Mutating a nanobody against an archaeal MazG domain

The target is the NTP pyrophosphohydrolase MazG putative catalytic core domain-containing protein from Archaea.

Target sequence: MPTFEEAKRKVAELVVAKGFGNTAREIPNKLLFAFVELGEAGDSWKKGKPRGETIEELIDVIFYVLDASRLIDPTANLDEVFEKKLAKNLTRPPRYGEAFREKLGSWSPRRRSRRLPRAPSSRPAGIRG

Starting nanobody, numbered sequentially along the chain: EVQLQASGGGLVQAGGSLRLSCAASGRTSSSGAMAWFRQAPGKEREFVTAIVWSVGYASYTDSVKGRFTISRDNAKNTVYLEMNSLKPEDTAVYYCATMTKKPFFGYFEPEGFDYWGQGTQVTVSS

Predicted complex (target, then binder):
């Protein structure tokens, strides 16, 4: 299985081999294409297309974000960034709070939160229309 | 079936402004992007700018950054290109186009767009 660094390198090799945009000036284009591919994945899912097609669209998103990450900071180790981010996120309380997490090990009925989080806004900051 | 109608071109002096419109008919999807390309006489059609319908994120070729602004109105299925500080080298026929689903990882090339408007002439006099 490729690491993020291995996948990033393979995508960079594809970019060079095919003559695609390979400078920091192309970062906005890589991000734009990532949005387009994510929209295509959503459309594929909504229309009930074979799940393999939706997964391929998501892989295209991953290609573009790996390449953008390389161009943003060529010195970043994406596997280290991923692990640090994962560790930080694991310190976050469960969706229903610390009381629910503590009770998983005791199997004891308690009042539970009935509120569910709303989906976060997906609008990128700084986009001007 | 998508039909695109570009309009708003004209003759303007250097330093002037124009606003182009591209109205899409038959398009109802919230996915994808709309782009502007331009073609000067004797040159290849080149990418100018694109906007993602769903989120309004936009990308620009370097030569127009800070001078051109793309926007969209989803209710009218229309994109606009505000062109300011126009230069003679901006003289071209401007085409709007829709991006189709691509089978390959790629970049902004005319081959990736299925539906094109007829174009609108922009002429910038020195």
């Amino acid at each position: 299985m490729p690491t993020f660094e291995e996948a990033k390198r393979k995508v960079a090799e594809l970019v060079v081999a095919k003559g695609f945009g390979n400078t920091a000036r192309e970062i906005p284009n890589k991000l734009l294409f990532a949005f387009v591919e994510l929209g295509e994945a959503g459309d594929s899912w909504k229309k009930g297309k074979p799940r393999g097609e939706t997964i391929e669209e998501l892989i295209d998103v991953i290609f573009y974000v790996l390449d953008a990450s390389r161009l943003i900071d060529p010195t970043a180790n994406l596997d280290e960034v991923f692990e640090k981010k994962l560790a930080k996120n694991l310190t976050r309380p469960p969706r229903y709070g610390e009381a629910f997490r503590e009770k998983l090990g005791s199997w004891s009925p308690r009042r539970r939160s009935r509120r569910l989080p709303r989906a976060p806004s997906s609008r990128p900051a700084g986009i001007r229309g | 079936e998508v039909q695109l109608q570009a309009s708003g071109g004209g003759l303007v002096q250097a330093g002037g402004s124009l606003r182009l419109s591209c109205a899409a008919s038959g398009r109802t999807s919230s996915s994808g992007a709309m782009a502007w390309f331009r073609q000067a006489p004797g040159k290849e059609r080149e990418f100018v700018t694109a906007i993602v319908w769903s989120v309004g994120y936009a990308s620009y070729t370097d030569s127009v950054k800070g001078r051109f602004t793309i926007s969209r109105d989803n209710a009218k299925n229309t994109v606009y290109l505000e062109m300011n500080s126009l230069k003679p080298e901006d003289t071209a026929v401007y085409y709007c186009a829709t991006m189709t689903k691509k089978p390959f990882f790629g970049y902004f090339e005319p081959e990736g767009f299925d539906y094109w408007g007829q174009g609108t002439q922009v002429t910038v006099s020195s």

Every structure and effect described here comes from computational prediction, not measurement.

The first mutant changes Val52 to Trp and Ala58 to Phe in the nanobody's CDR2, and is predicted to be strongly deleterious. Val52 rests against the target's Leu32 and Phe35, while Ala58 only grazes Leu32. The mutant has no reliable pose, so crowding by the new rings is only a guess. The starting design is kept.

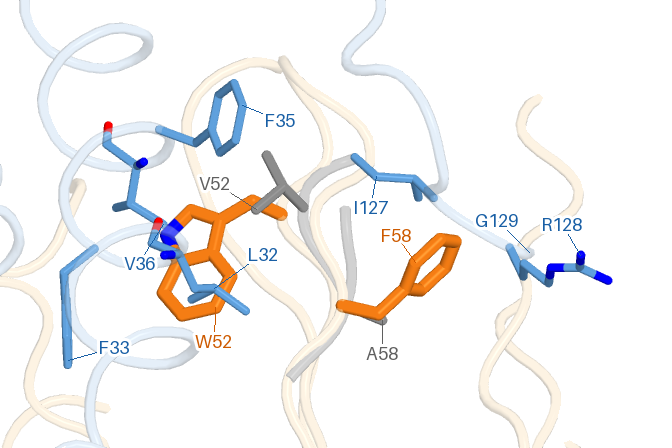
Val52 to Trp and Ala58 to Phe laid onto the earlier pose near target Leu32, Phe35 and Val36, with old side chains gray, new ones orange and target residues blue. Only one of the repeated predictions is pictured each time, with dashes for its possible hydrogen bonds; the text counts only contacts that most of the models share.

Changing Gly56 to Phe in CDR2, with Phe105 to Leu, Tyr107 to Phe and Phe108 to Tyr in CDR3, reduces predicted binding. Gly56 has no stable contact, but Phe105 fills a hydrophobic patch formed by the target's Val11, Leu14, Val15, Phe20, Phe63 and Tyr64. Tyr107 touches target Phe20, and Phe108 meets Asn29, Leu32 and Phe33. The mutant cannot be placed with confidence, leaving the cause open, and it is dropped.

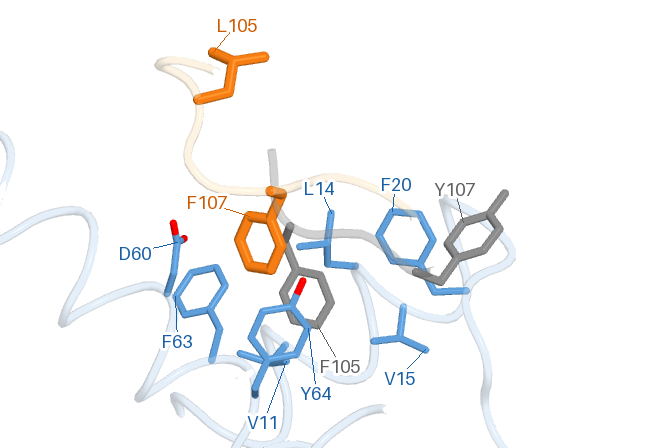
Phe105 to Leu and Tyr107 to Phe laid onto the earlier pose near target Val15, Phe20, Phe63 and Tyr64.

Ser29 to Gly in CDR1 and Ser59 to Ile in CDR2 are together predicted to be neutral. Glycine gives up a hydrogen bond to the target's Asp43. Isoleucine loses one to Asn29 but lies against Pro28, Asn29 and Leu32, and nanobody Lys102 gains a salt bridge to target Glu37. Gains and losses may cancel, and neither mutation is kept.

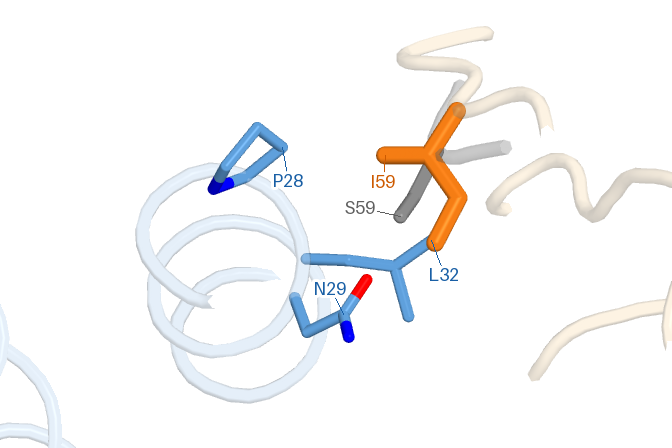
Ser59 to Ile beside target Pro28, Asn29 and Leu32.

A mutant combining Ala33 to Leu, Val55 to Pro, Tyr107 to Asp and Phe108 to Leu improves predicted binding. In CDR1, Ala33 hardly reaches the target's Val36, whereas leucine contacts both Val36 and Phe33. Pro55 keeps valine's contact with target Phe35, Leu108 keeps phenylalanine's partners, and Asp107 largely lets go of Phe20. The added hydrophobic contact at 33 is a plausible source of the gain, though it is not tested alone. This becomes the best design so far.

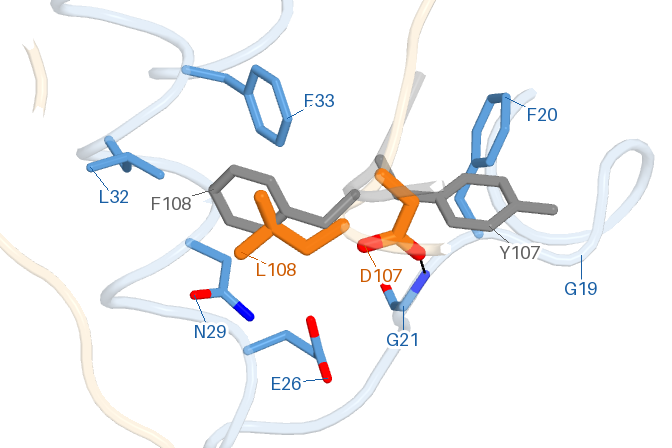
Phe108 to Leu and Tyr107 to Asp near target Phe20, Asn29, Leu32 and Phe33.

Returning Asp107 to Tyr leaves predicted binding unchanged. The ring restores contact with the target's Phe20, to no evident benefit. This suggests that the previous gain owes more to the other mutations, and Asp107 stays.

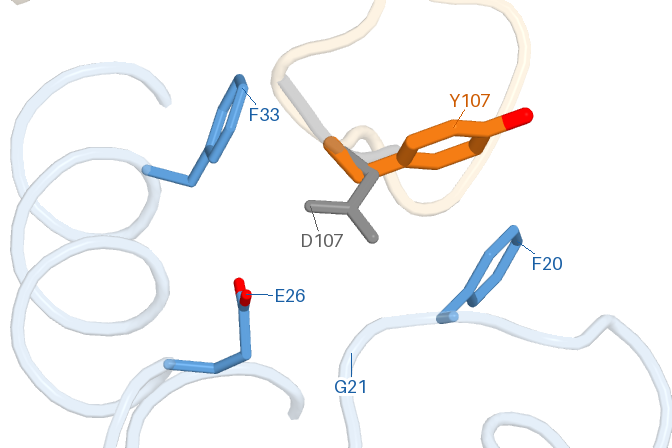
Asp107 to Tyr near target Phe20, Gly21, Glu26 and Phe33.

Ser31 to Arg in CDR1 is predicted to be harmless. Serine sits against the target's Gly39 and Glu40, while arginine reaches Val36 and forms salt bridges with Glu37 and Glu40. Exposed charge pairs often barely repay the cost of shedding water and immobilizing a long side chain, which may apply here. Serine is retained.

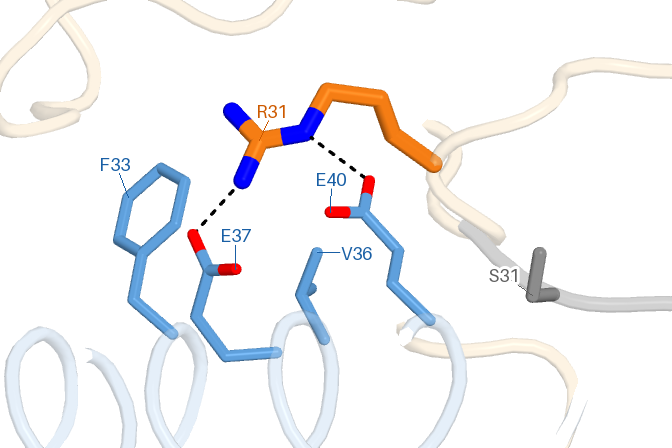
Ser31 to Arg near target Val36, Glu37 and Glu40, with the old nanobody laid onto the new pose.

With Gly32 to Met in CDR1 and Ala58 to Leu in CDR2, predicted binding is sharply reduced. The original residues only brush the target's Val36 and Leu32, respectively, and the mutant, which is discarded, has no dependable pose. Both mutants that enlarge Ala58 fare badly, hinting at limited room, but each carries another mutation.

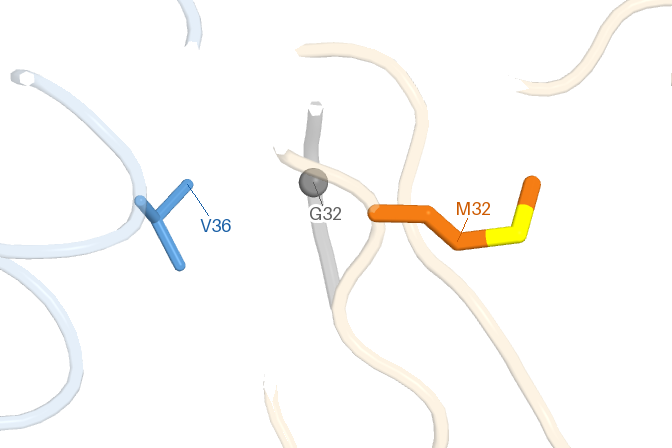
Gly32 to Met beside target Val36.

Phe105 to Pro in CDR3 is predicted to be beneficial. Phenylalanine covers the target's Leu14, Val15, Phe20, Phe63 and Tyr64, and proline keeps only Phe20. Yet the patch stays occupied, because the nanobody's neighboring Phe104 now lies against Val11, Leu14, Val15, Phe63 and Tyr64. Nanobody Lys101 also gains salt bridges to target Glu37 and Asp60. Proline's restricted backbone probably favors a loop shape that presents Phe104 well. The mutation joins the best design so far.

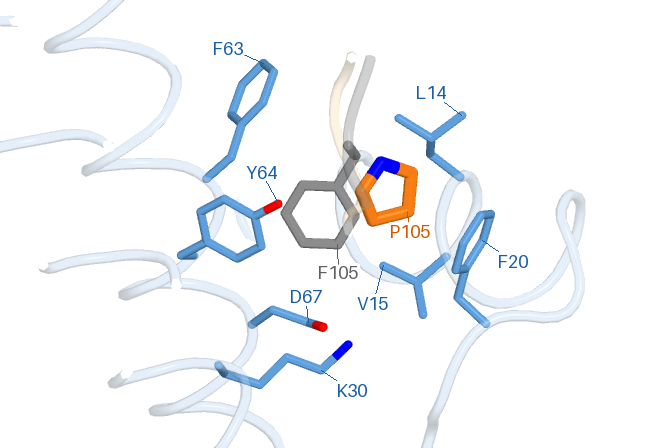
Phe105 to Pro near target Leu14, Val15, Phe20, Phe63 and Tyr64.

The next mutant carries Ser29 to Glu, Tyr57 to Lys, Phe104 to Arg and Asp107 to Glu, and is predicted to be very harmful. Ser29 and Asp107 are peripheral, near the target's Glu40 and Phe20. Tyr57 in CDR2, however, hydrogen bonds to the backbone of target Pro28 and covers Leu31, Leu32 and Phe35, while Phe104 fills the hydrophobic patch. No trustworthy pose emerges, but charges likely suit these greasy surfaces poorly. Nothing is carried forward.

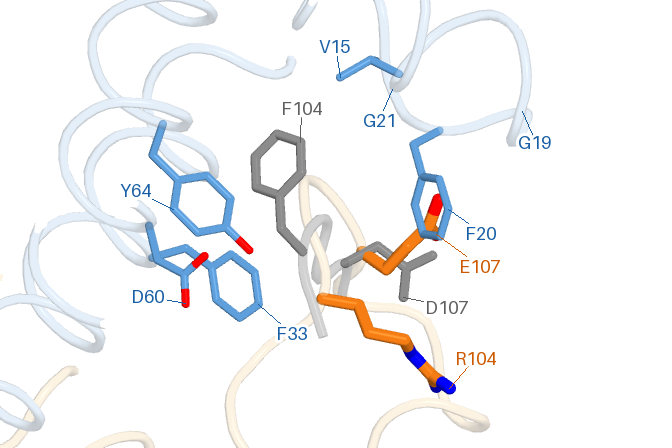
Phe104 to Arg and Asp107 to Glu laid onto the earlier pose near target Val15, Phe20, Asp60 and Tyr64.

Pairing Phe104 to Lys with Asp107 to Tyr is predicted to be deleterious. Lysine leaves the hydrophobic patch and just skims the target's Phe33, while Tyr107 still touches Phe20. Nanobody Lys102 gains salt bridges as Lys101 loses some. Since Tyr107 was neutral earlier, losing the ring at 104 is the likelier cause, and the pair is set aside.

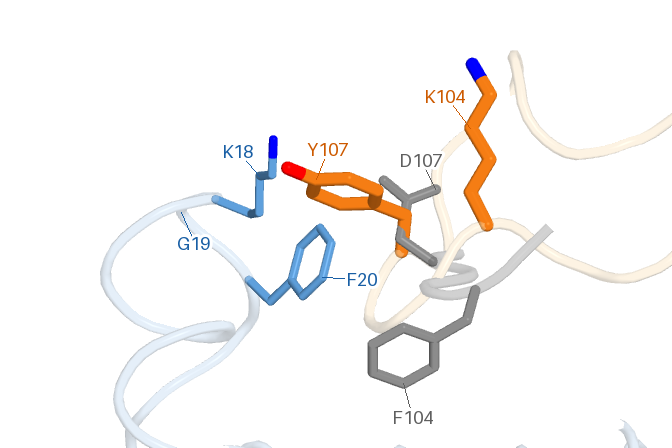
Phe104 to Lys and Asp107 to Tyr near target Lys18, Gly19 and Phe20, with the old nanobody laid onto the new pose.

Predicted binding improves when Gly106 is changed to Ala in CDR3. The backbone hydrogen bond to the target's Tyr64 survives, and the new methyl group meets Phe33, although nanobody Leu108 slips away from Leu32. Alanine may fill a small gap while steadying the loop. This mutant is now the best design so far.

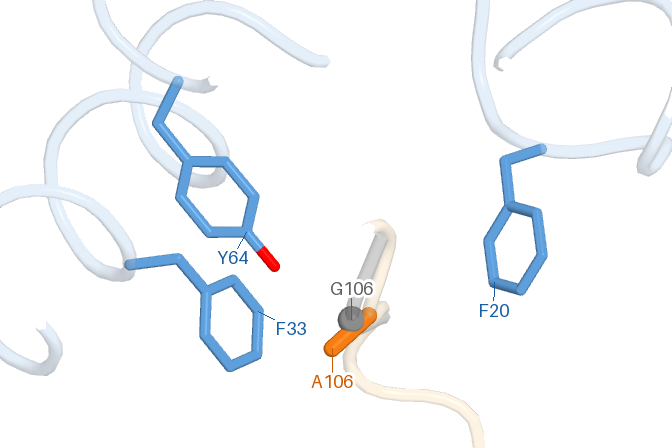
Gly106 to Ala near target Phe20, Phe33 and Tyr64.

Pro105 to Ala is predicted to be harmful. Proline now touches the target's Val15 and Phe20, whereas alanine reaches only Phe20, and nanobody Asp107 loses its contact there. Small size alone is apparently not enough, which supports a role for proline's rigid ring. Pro105 stays.

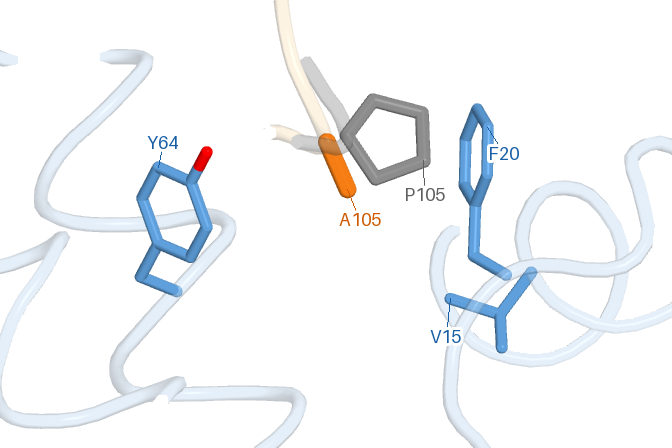
Pro105 to Ala near target Val15, Phe20 and Tyr64.

In CDR2, Val52 to Ala with Ser59 to Thr is predicted to be helpful. Alanine mostly withdraws from the target's Leu32, Phe35 and Val36. Threonine preserves serine's hydrogen bond to Asn29, which isoleucine could not, and adds contact with Pro28 and Leu32. Elsewhere, nanobody Leu108 regains Leu32 and Phe104 extends to target Asp67. Threonine's mix of hydroxyl and methyl seems apt, though the mutations are not separated. Both enter the best design so far.

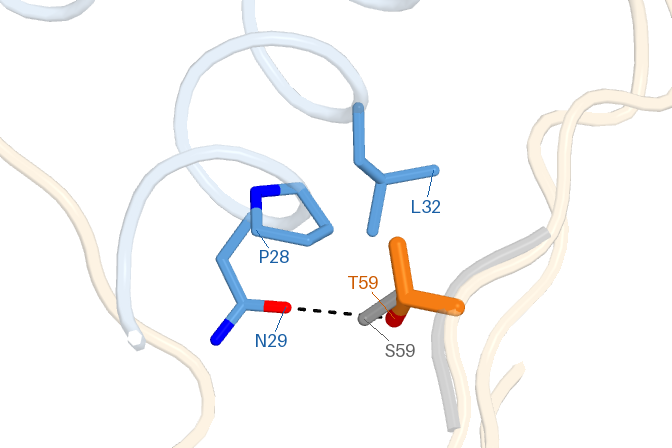
Ser59 to Thr beside target Pro28, Asn29 and Leu32.

Phe104 to Lys together with Ala106 to Leu greatly reduces predicted binding. Lysine abandons the hydrophobic patch for salt bridges with the target's Glu37 and Asp60. Leucine touches Phe20 but loses alanine's contact with Phe33 and its backbone hydrogen bond to Tyr64. The new charge pairs seem a poor exchange for those interactions, and the mutant is rejected.

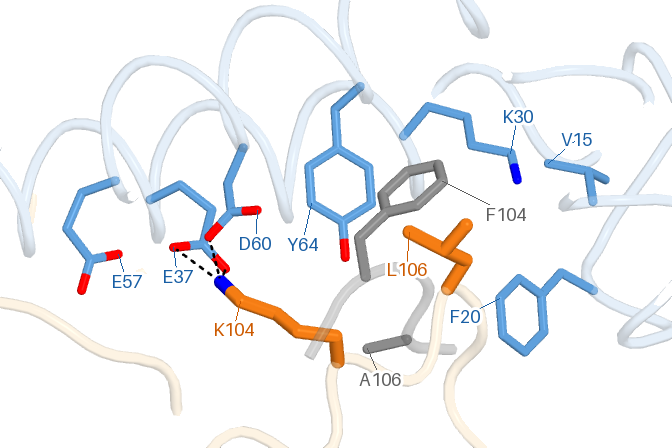
Phe104 to Lys and Ala106 to Leu near target Phe20, Glu37, Asp60 and Tyr64.

Restoring Leu108 to Phe is predicted to be neutral. Either side chain nestles against the target's Asn29, Leu32 and Phe33, so this CDR3 site seems to accept aliphatic and aromatic bulk equally. Leucine remains.

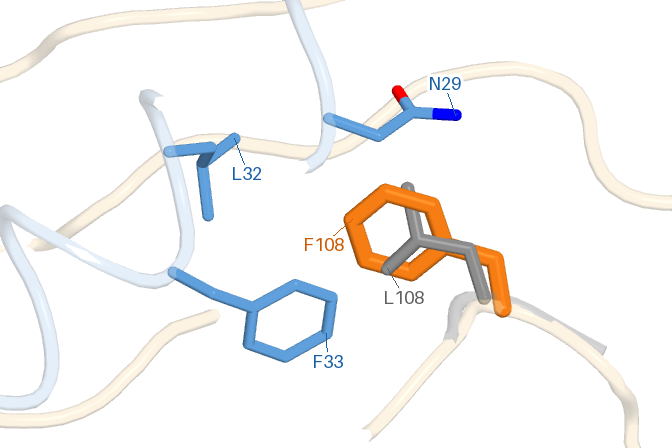
Leu108 to Phe beside target Asn29, Leu32 and Phe33.

For Ser29 to Thr, Tyr57 to Phe, Asp107 to Glu and Leu108 to Asn combined, predicted binding is reduced. Thr29 makes no lasting contact. Phe57 keeps tyrosine's hydrophobic partners but lacks the hydroxyl that bonds to the target's Pro28 backbone. Glu107 hydrogen bonds to the backbone of target Gly21 but approaches the like charge of Glu26, and Asn108 hydrogen bonds to Asn29 while losing Leu32. Any of these may contribute, and none is kept.

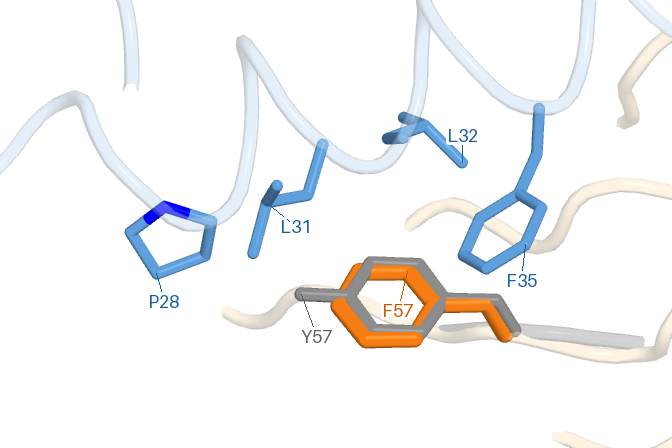
Tyr57 to Phe near target Pro28, Leu31, Leu32 and Phe35.

A mutant with Ser29 to Ile, Ser31 to Asp, Pro55 to Arg and Tyr57 to Gln is predicted to be highly deleterious. Ile29 finds no steady partner, and Asp31 replaces a hydrogen bond to the target's Glu40 with likely repulsion. Arg55 leaves target Phe35 to pair with Asp43, while Gln57 retains only Phe35. Nanobody Thr59 loses Pro28 and Asn29, and framework Asp62 loses its salt bridge to target Arg25, suggesting that this whole side loosens. The best design so far stands.

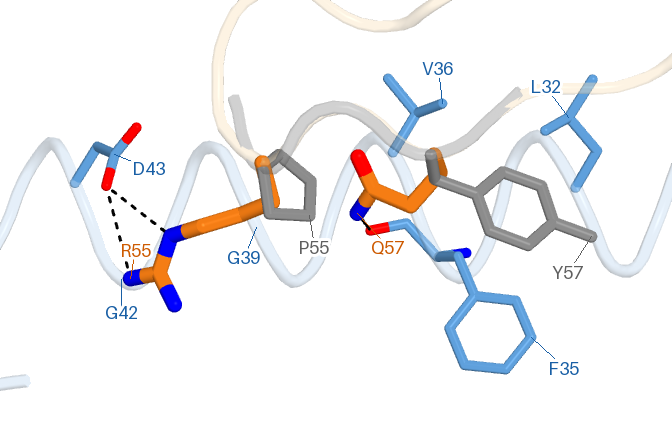
Tyr57 to Gln and Pro55 to Arg near target Leu32, Phe35 and Asp43, with the old nanobody laid onto the new pose.

Combining Ser30 to Ile, Pro55 to Arg, Pro105 to Trp and Asp107 to Asn is predicted to be severely harmful. Ile30 stays marginal near the target's Asp43, Arg55 keeps contact with Phe35, and Asn107 loses Phe20. Trp105 spreads across the hydrophobic patch, yet nanobody Thr59 loses its hydrogen bond to Asn29 and Lys101 its salt bridge to Glu57. The contacts do not fully explain so large a drop, although removing the prolines may alter the loops. These mutations are not adopted.

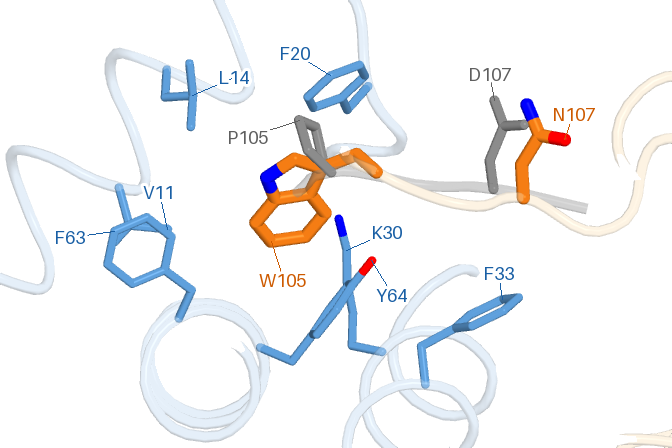
Pro105 to Trp and Asp107 to Asn near target Val11, Phe20, Phe63 and Tyr64.

The best design overall carries Leu33, Ala52, Pro55, Thr59, Pro105, Ala106, Asp107 and Leu108. Its interface is confidently modelled, and its predicted binding is much improved over the start.

Final sequence: EVQLQASGGGLVQAGGSLRLSCAASGRTSSSGLMAWFRQAPGKEREFVTAIAWSPGYATYTDSVKGRFTISRDNAKNTVYLEMNSLKPEDTAVYYCATMTKKPFPADLEPEGFDYWGQGTQVTVSS

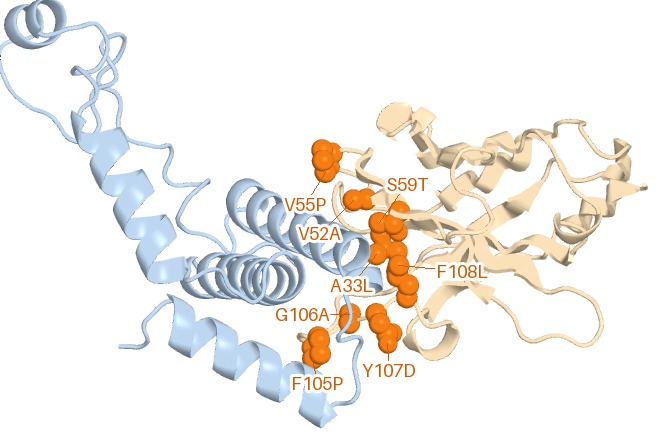
The whole final complex, with the target pale blue, the nanobody pale orange and side chains that differ from the start as orange spheres.

Against this target, the predictions favor covering two hydrophobic surfaces. The patch around target Val11, Leu14, Val15, Phe63 and Tyr64 suits an aromatic ring at nanobody position 104, supported by proline at 105 and a small alanine at 106 whose backbone bonds to Tyr64. The helical face from target Pro28 to Val36 suits leucine at 33, proline at 55, tyrosine with its hydroxyl at 57, threonine at 59, and leucine or phenylalanine at 108. Nanobody Ser31, Asp62 and Lys101 supply polar contacts to target Glu40, Arg25 and Glu57, while position 107 accepts aspartate or tyrosine.

Extra salt bridges bring no clear predicted benefit. The predictions disfavor swapping Pro105 for alanine and, on the less certain evidence of combined mutations, placing charged or polar side chains in place of the rings at 57 and 104, arginine at 55, aspartate facing target Glu40, or bulk at 32, 52, 58 and 106.